Student: How does a small protein grip a surface that is oily in the middle and charged all around? This site, on an AMMECR1 domain-containing protein from a bacterium, pairs a strand and helix rich in methionine, valine and alanine with a rim of arginines, a lysine and several acids. The binder has 63 residues, and its third strand and first helix do most of the touching.
Target sequence: MNARVGAQTDALAPAERRALLRIAREAIAAHLARRRAVPGPPALAEPTKRGAFVSFHRKEDGELRGCVGMMRSDEPLVDTVARMAVAAATADGRFAPVREDELSSLAIEISILGPLEPIHAEEVEVGRHGLLIGYAGRRGVLLPQVPIEHGWDRETFLDNTCIKAGLPPGTWRKPGVELLAFTAEVFGEED
Starting binder: RTFTATVFRNEDNGPVQIILRDEDGNEQIAFLPDGTTEEQIRRFLALFGVDIADARLIRIPAQ

Computed backbone of the complex, before any changes:
């Protein structure tokens, strides 16, 4: 096992994970109530500047209710998480904005991203890598848990990342394609 | 901090990419899903104190 895999799964202490989840929930609750978020003690020992996605699933049926994130951020992670929590609740075009009375019915999940690094398609590992693909000015991203949730093999994952970018499946085979991989530490309120 | 924003939209389907740049040139990169409306872009940018009227919109040609 390489150190990066262990760091991915254990980079944040359990208390830090819980603190980020509380920050996400408070940021949404405060935003929907049109009040300022209640400040808490520092959630992290040191400032961490990483991309993050915040997603919601309905507790009732597990269906996605919103998911928005930053692939890269140079702000403290707590601030990125707070902003992405609000963005996922209010600015995901697939869904109506989350209502205040709906929030307790949602489970929050946070994905903390490692760095984006160039990768060859044959090196992509389902269950470890998320992907960003770019071609002809189009870009799209899929998180590492997505192919696991769908039971996709490597080429199906690559094809669907193209589709996410608005590109034909198989575009990842073309010369000039930008293909980047990243890892993610994923945790949620129901973990 | 003060951000400027460049918003990339495909002329056909696809996600919206938003690049936020601060005074020092550092970039933050966000993706909003396919189907994102102008109102939802406006809400997203407002989280960074950016008025959508001041954002640069770039259209990506259809394939």
């Amino acid at each position: 096992m390489n150190a990066r895999v262990g760091a991915q799964t254990d980079a944040l202490a359990p208390a830090e994970r819980r603190a980020l989840l509380r920050i996400a929930r408070e940021a949404i609750a405060a935003h929907l109530a049109r009040r300022r978020a209640v400040p808490g003690p520092p959630a992290l020992a040191e400032p961490t500047k990483r991309g993050a996605f915040v997603s919601f699933h309905r507790k009732e049926d597990g269906e996605l209710r919103g998911c928005v994130g930053m692939m890269r951020s140079d702000e403290p992670l707590v601030d990125t998480v707070a902003r992405m929590a609000v963005a996922a609740a209010t600015a995901d075009g697939r869904f109506a904005p989350v209502r205040e009375d709906e929030l307790s019915s949602l489970a929050i999940e946070i994905s903390i991203l490692g760095p984006l690094e160039p990768i060859h398609a044959e090196e992509v590992e389902v269950g470890r890598h998320g992907l960003l693909i770019g071609y002809a000015g189009r870009r799209g991203v899929l998180l590492p848990q997505v192919p696991i949730e769908h039971g996709w093999d490597r080429e199906t994952f690559l094809d669907n990342t193209c589709i996410k970018a608005g590109l034909p499946p198989g575009t990842w085979r073309k010369p000039g394609v930008e293909l980047l991989a990243f890892t993610a530490e994923v945790f949620g309120e129901e973990d | 901090r003060t951000f400027t924003a460049t918003v990339f939209r495909n002329e056909d389907n696809g996600p919206v990419q938003i690049i936020l740049r601060d005074e020092d040139g550092n970039e933050q990169i966000a993706f909003l899903p396919d189907g994102t409306t102008e109102e939802q872009i406006r809400r997203f940018l407002a989280l960074f104190g950016v008025d959508i009227a001041d954002a640069r919109l770039i259209r990506i040609p259809a394939q």

Tutor: So the binder needs greasy side chains for the center and well-matched charges for the rim. Keep in mind that nobody has made or tested any of these proteins; structures and binding effects alike are computed.

Student: The first step is E27Q/L32I/P33Y/F44L. On strand 3, E27 lightly touches the target's R72 and L32 packs against its V68. P33, in the loop after it, sits on D92 and R94, and helix residue F44 covers V68, M84 and A87. What happens?

Tutor: The mutant is a poorer predicted binder, so the starting design remains the working design. Y33 gains a hydrogen bond to the backbone of the target's G93, but I32 loses its steady contact and L44 only grazes the helix. Weaker greasy cover over V68 is a likely reason, though the four mutations aren't separated.

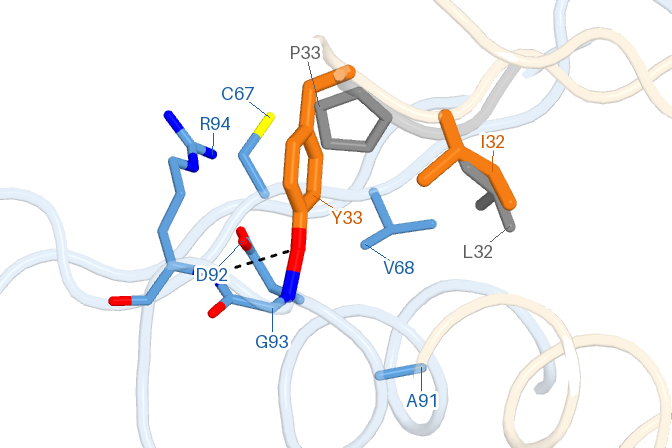
P33Y and L32I near the target's V68, D92, G93 and R94, with old side chains in gray, new ones in orange and target residues in blue. In every panel, a dashed line is a polar contact in that particular model; the description keeps to bonds found in a majority of the models.

Student: Next is F3L/A30G/T36S. Loop residue F3 brushes the target's E75 and R83, A30 on strand 3 packs on M70, and T36, in the loop before the helix, grazes G93.

Tutor: This one is predicted to improve binding, and all three mutations carry forward. Yet L3 has no steady contact, G30 lies only lightly on G69, M70 and M71, and S36 still just grazes the target. Nearby, Q28 now packs on D74 and I29 on R72. The contacts don't settle why the design gains.

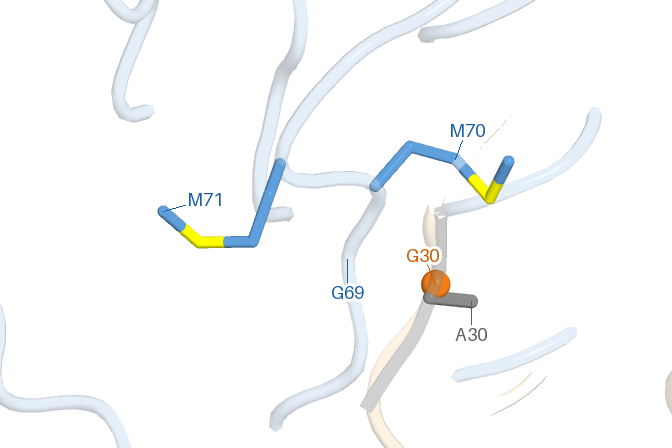
A30G beside the target's G69, M70 and M71.

Student: Now P15F/Q28L. On strand 2, P15 packs on the target's K164. On strand 3, Q28 hydrogen-bonds to S73 and packs on S73 and D74.

Tutor: Predicted binding falls sharply, and the working design stays put. F15 shifts to V141, while L28 packs on M70, S73, D74 and E75 without the hydrogen bond. Leucine can't satisfy polar neighbors, which may be part of the cost, but P15F changes at the same time.

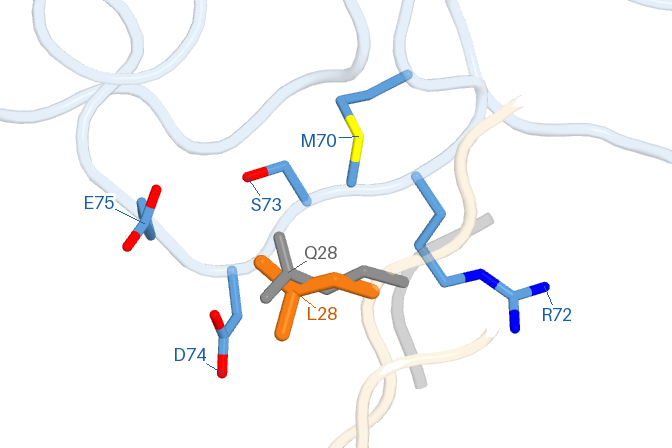
Q28L among the target's M70, S73, D74 and E75.

Student: Then I29E/F48Y. I29 packs on the target's M71 and R72 while its backbone pairs with theirs. F48, on the helix, covers M70, R83 and M84. Why put an acid on that strand?

Tutor: The pair is predicted to improve binding, and both mutations join the working design. E29 keeps the backbone pairing and adds salt bridges with R72 and R139, giving up the contact with M71. Y48 still packs on R83 and M84. Opposite charges meeting at 29 plausibly help, although F48Y could contribute too.

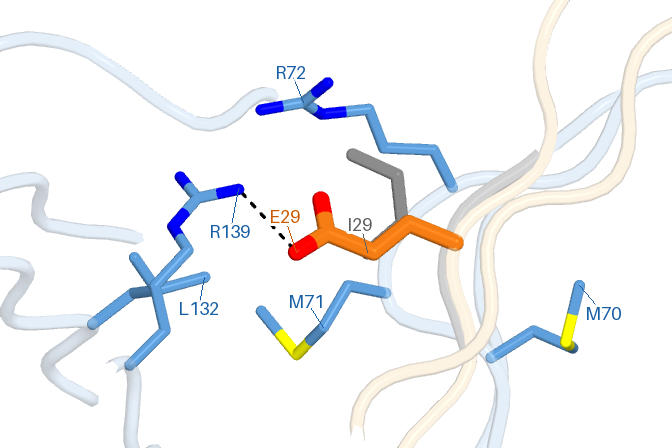
I29E facing the target's M71, R72 and R139.

Student: What about N10E/D12M/E29G/D34E? N10 on strand 1 packs on the target's R138, and D12, in the next loop, forms a salt bridge with it. E29 holds R72 and R139, and D34 sits loosely near R94 and K164.

Tutor: It is a poorer predicted binder, and none of the four is kept. E10 picks up a salt bridge with R138, but M12 touches nothing steadily, G29 retains only backbone pairing, and E34 is still loose. Losing the acid at 29 may matter, since glycine has no side chain to replace it.

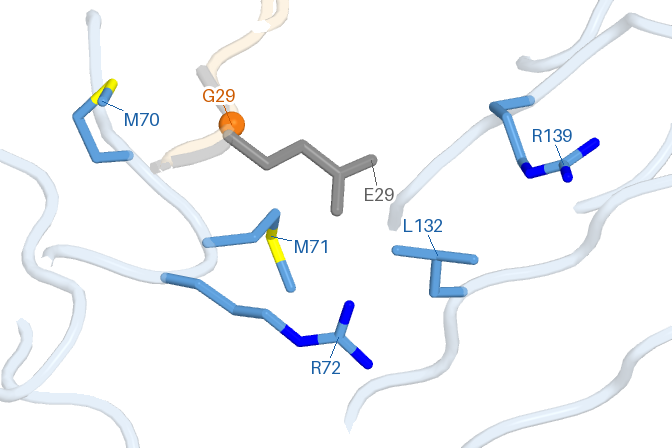
E29G beside the target's M71, R72 and R139.

Student: The next step is N26T/G30S/F31H/R43E. N26 packs on the target's D74, and G30 lightly touches G69 and M70. F31 packs on M71, L132, R139 and V141, and its backbone pairs with G69. On the helix, R43 hydrogen-bonds to the backbone of T90.

Tutor: Predicted binding gets worse, so the working design is unchanged. T26 still packs on D74, and S30 gains a hydrogen bond to the backbone of G69. However, H31 keeps only R139 and V141, and E43 merely grazes T90 and A91. Histidine is more polar than phenylalanine, a probable handicap in a greasy spot.

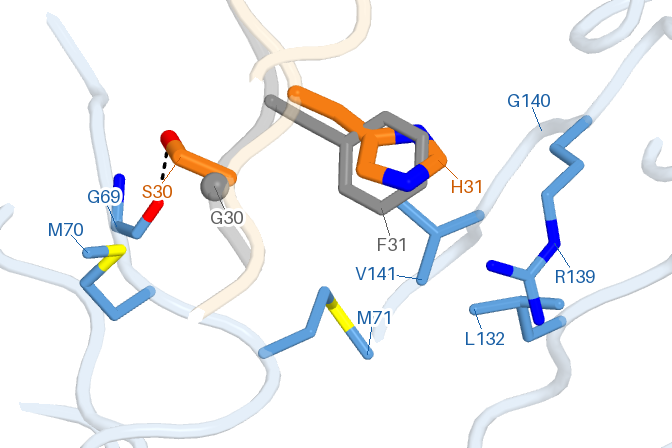
F31H and G30S near the target's G69, M71, L132, R139 and V141.

Student: Consider N10Q/N26F/E29V/A62L. N10 packs on the target's R138, N26 on its D74, and E29 bridges R72 and R139. A62, near the end of the chain, just brushes R138.

Tutor: Here the prediction is essentially level, so nothing is adopted. Q10 hydrogen-bonds to R138 and to the backbone of A165, F26 spreads over R72, S73 and D74, and L62 still only brushes R138. V29 loses the salt bridges but packs on M71 and R72. Greasy contact may partly stand in for charge at 29, though the other changes blur that reading.

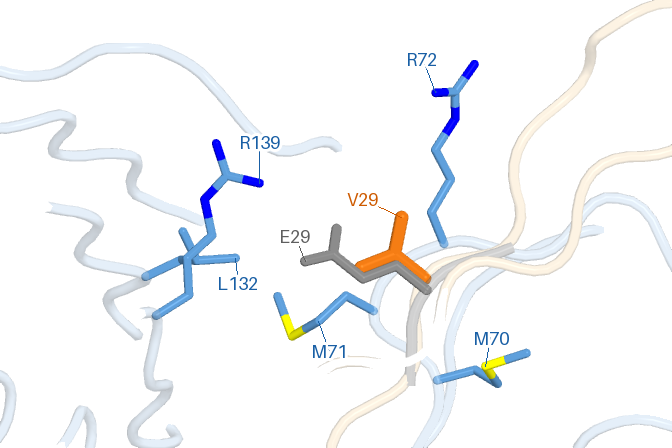
E29V against the target's M71, R72 and R139.

Student: And N26A/E29Y/P33K/L47Y? N26 packs on the target's D74, E29 holds its two arginines, and P33 rests on D92 and R94. L47, on the helix, packs on V86 and A87, and its backbone hydrogen-bonds to R83.

Tutor: This is a far poorer predicted binder, and the working design stands. The model can't place the mutant on the target with any confidence, so there are no new contacts to read. Bulky tyrosines at 29 and 47 may fit badly, but nothing isolates either one.

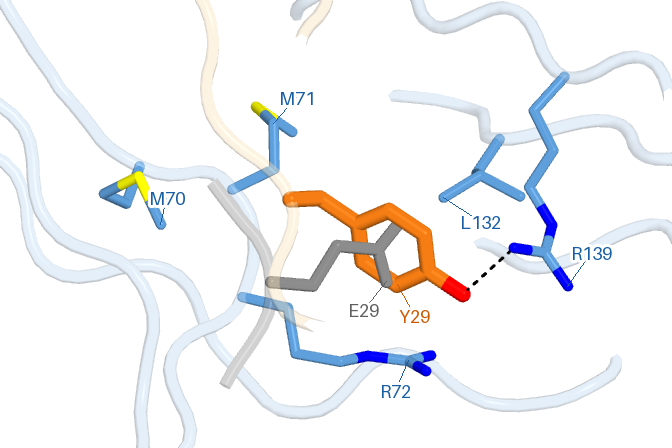
E29Y near the target's M71, R72 and R139.

Student: A smaller step: R1E/F44Y. R1 has no steady contact in the working design, while F44 packs on the target's V68, M70, M84 and A87.

Tutor: The predicted loss is large, and neither mutation is kept. E1 is still without a steady contact, and Y44 loses only M70. That seems too little to explain such a drop. Placing a polar hydroxyl among greasy side chains is one possible cost.

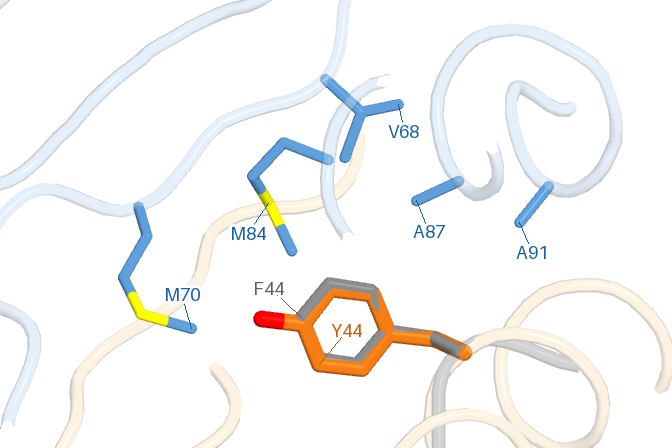
F44Y against the target's V68, M70, M84 and A87.

Student: Try D22R/Q28T/F44Y/Y48H. D22 on strand 2 sits near the target's D74, like charge beside like. Q28 packs on M70, S73 and D74 and hydrogen-bonds to S73 and the backbone of D74. F44 fills the greasy patch, and Y48 packs on R83 and M84.

Tutor: The combination is predicted to impair binding, and it is dropped. R22 escapes the like-charge clash but only grazes E75. T28 loses both hydrogen bonds, Y44 again loses M70, and H48 trades M84 for M70. The missing hydrogen bonds at 28 may contribute.

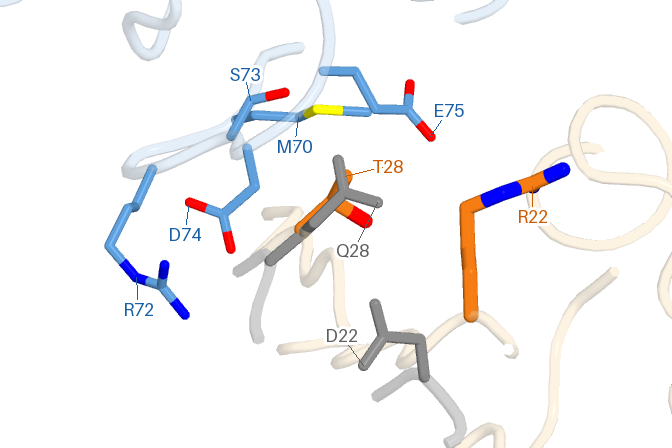
Q28T and D22R around the target's M70, S73, D74 and E75.

Student: What of P15T/A62P? P15 packs on the target's K164 and A165, and A62 brushes R138.

Tutor: Predicted binding hardly moves, and the working design is kept. T15 only grazes K164, and P62 touches R138 as lightly as before. Nearby, N13 gains a hydrogen bond to the backbone of K164, which might offset the lost packing.

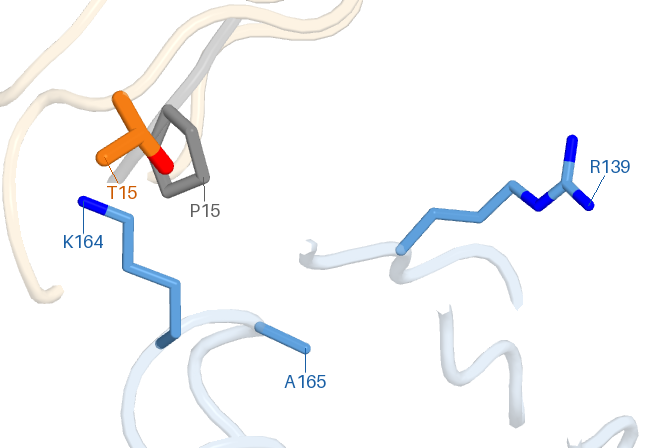
P15T beside the target's K164 and A165.

Student: Next, D12L/Q28N. D12 has its salt bridge with the target's R138, and Q28 has its contacts with M70, S73 and D74.

Tutor: It is a poorer predicted binder, so neither is adopted. N28 keeps the old contacts and adds a hydrogen bond to the side chain of D74, so position 28 offers no visible reason. L12 loses the salt bridge, and Q63 stops packing on R138. Those losses are candidates, not proof.

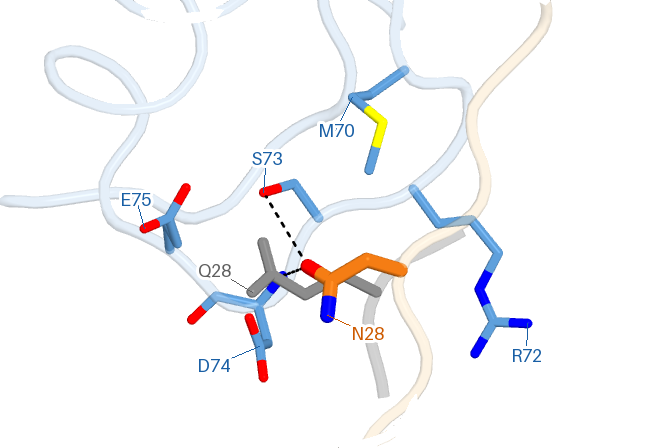
Q28N near the target's M70, S73 and D74.

Student: Then D12Y/P33Q/D34W/S36L. D12 bridges the target's R138, P33 packs on D92 and R94, D34 sits loosely by R94 and K164, and S36 grazes A91 and G93.

Tutor: Predicted binding drops heavily, and all four are left out. Y12 reaches A165 and G166, Q33 keeps only R94, W34 packs on R94, and L36 still just grazes. Replacing an acid near two basic residues with neutral tryptophan may hurt, but the cause is shared among four changes.

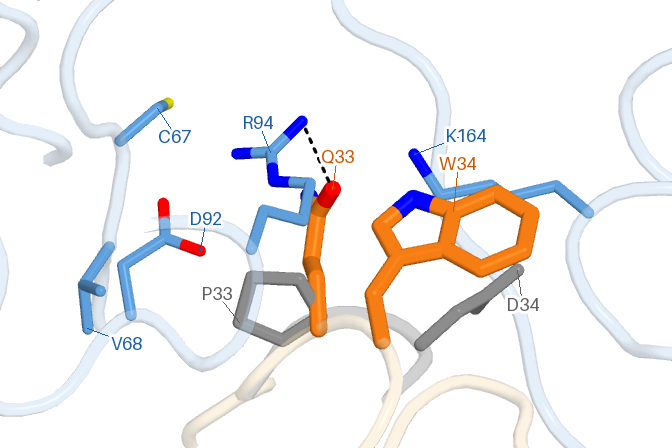
P33Q and D34W near the target's D92, R94 and K164.

Student: Now D12G/P15S/Q28S/D34E. That gives up D12's salt bridge with the target's R138, P15's packing on K164 and A165, and Q28's larger side chain over M70, S73 and D74. D34 is still loose beside R94 and K164.

Tutor: This set is predicted to improve binding, and all four mutations enter the working design. G12 touches nothing steadily and S15 only grazes the target. S28 still packs on S73 and hydrogen-bonds to the backbone of D74. E34 now packs on R94 and forms a salt bridge with K164, a plausible source of the gain, though not an isolated one.

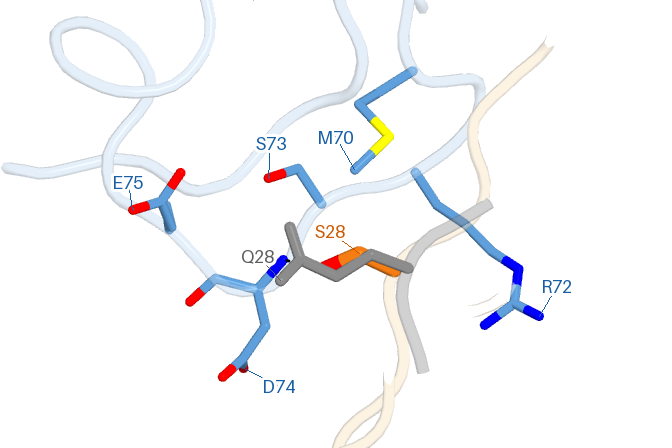
Q28S beside the target's S73 and D74.

Student: And L47E/Y48V/I60N? L47 packs on the target's V86 and A87, Y48 on M70, R83 and M84, and I60, on strand 4, on G137 and R138.

Tutor: It is a far poorer predicted binder, and the working design holds. E47 keeps its backbone hydrogen bond to R83 but loses A87, V48 only grazes R83 and M84, and N60 has no steady contact. The shared loss of greasy or aromatic cover is a likely reason.

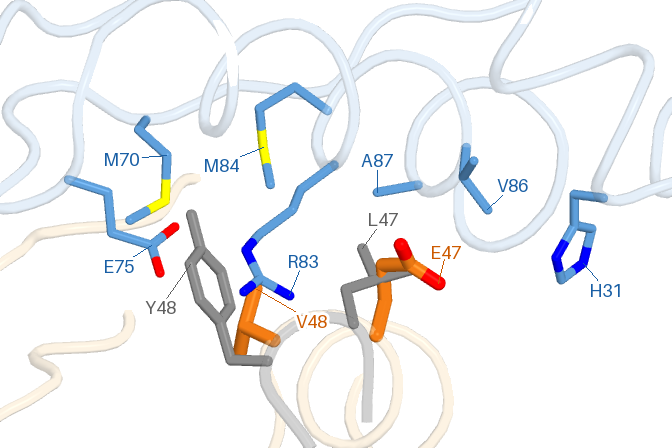
L47E and Y48V near the target's M70, R83, M84, V86 and A87.

Student: So which design comes out on top?

Tutor: The one carrying D12G/P15S/Q28S/D34E on top of the earlier kept mutations. It is predicted to bind far better than the start.
Best design: RTLTATVFRNEGNGSVQIILRDEDGNESEGFLPEGSTEEQIRRFLALYGVDIADARLIRIPAQ

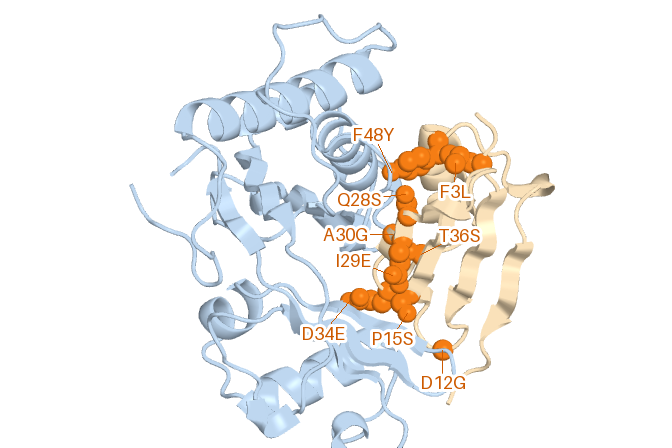
The whole complex, with the target in pale blue, the binder in pale orange and side chains that differ from the start as orange spheres.

Student: What does this target want from a binder?

Tutor: The predictions favor a greasy core. Keep phenylalanine at 44 over the target's V68, M70, M84 and A87; every set with leucine or tyrosine there scores worse. F31, L32, L47 and I60 also look worth keeping, since each set that replaces them does worse. At 48, an aromatic phenylalanine or tyrosine serves, while histidine and valine appear only in poorer sets.

Around that core, match the charges. Glutamate at 29 suits R72 and R139; valine comes out level, while glycine and tyrosine fall in poorer sets. Glutamate at 34 can reach K164, though it appears in one poorer set as well as the best design. At 28, serine looks suitable beside S73 and D74, and leucine looks risky. Proline at 33 is favored over tyrosine, lysine or glutamine.

Positions 12 and 15 seem more forgiving: glycine at 12 and serine at 15 are both in the best design. Even so, bulky or greasy replacements there appear only in poorer sets. Above all, avoid polar groups in the greasy center and neutral bulk where an acid could meet the basic rim. Most of these mutations were tried together, so treat each lesson as a lead, not a rule.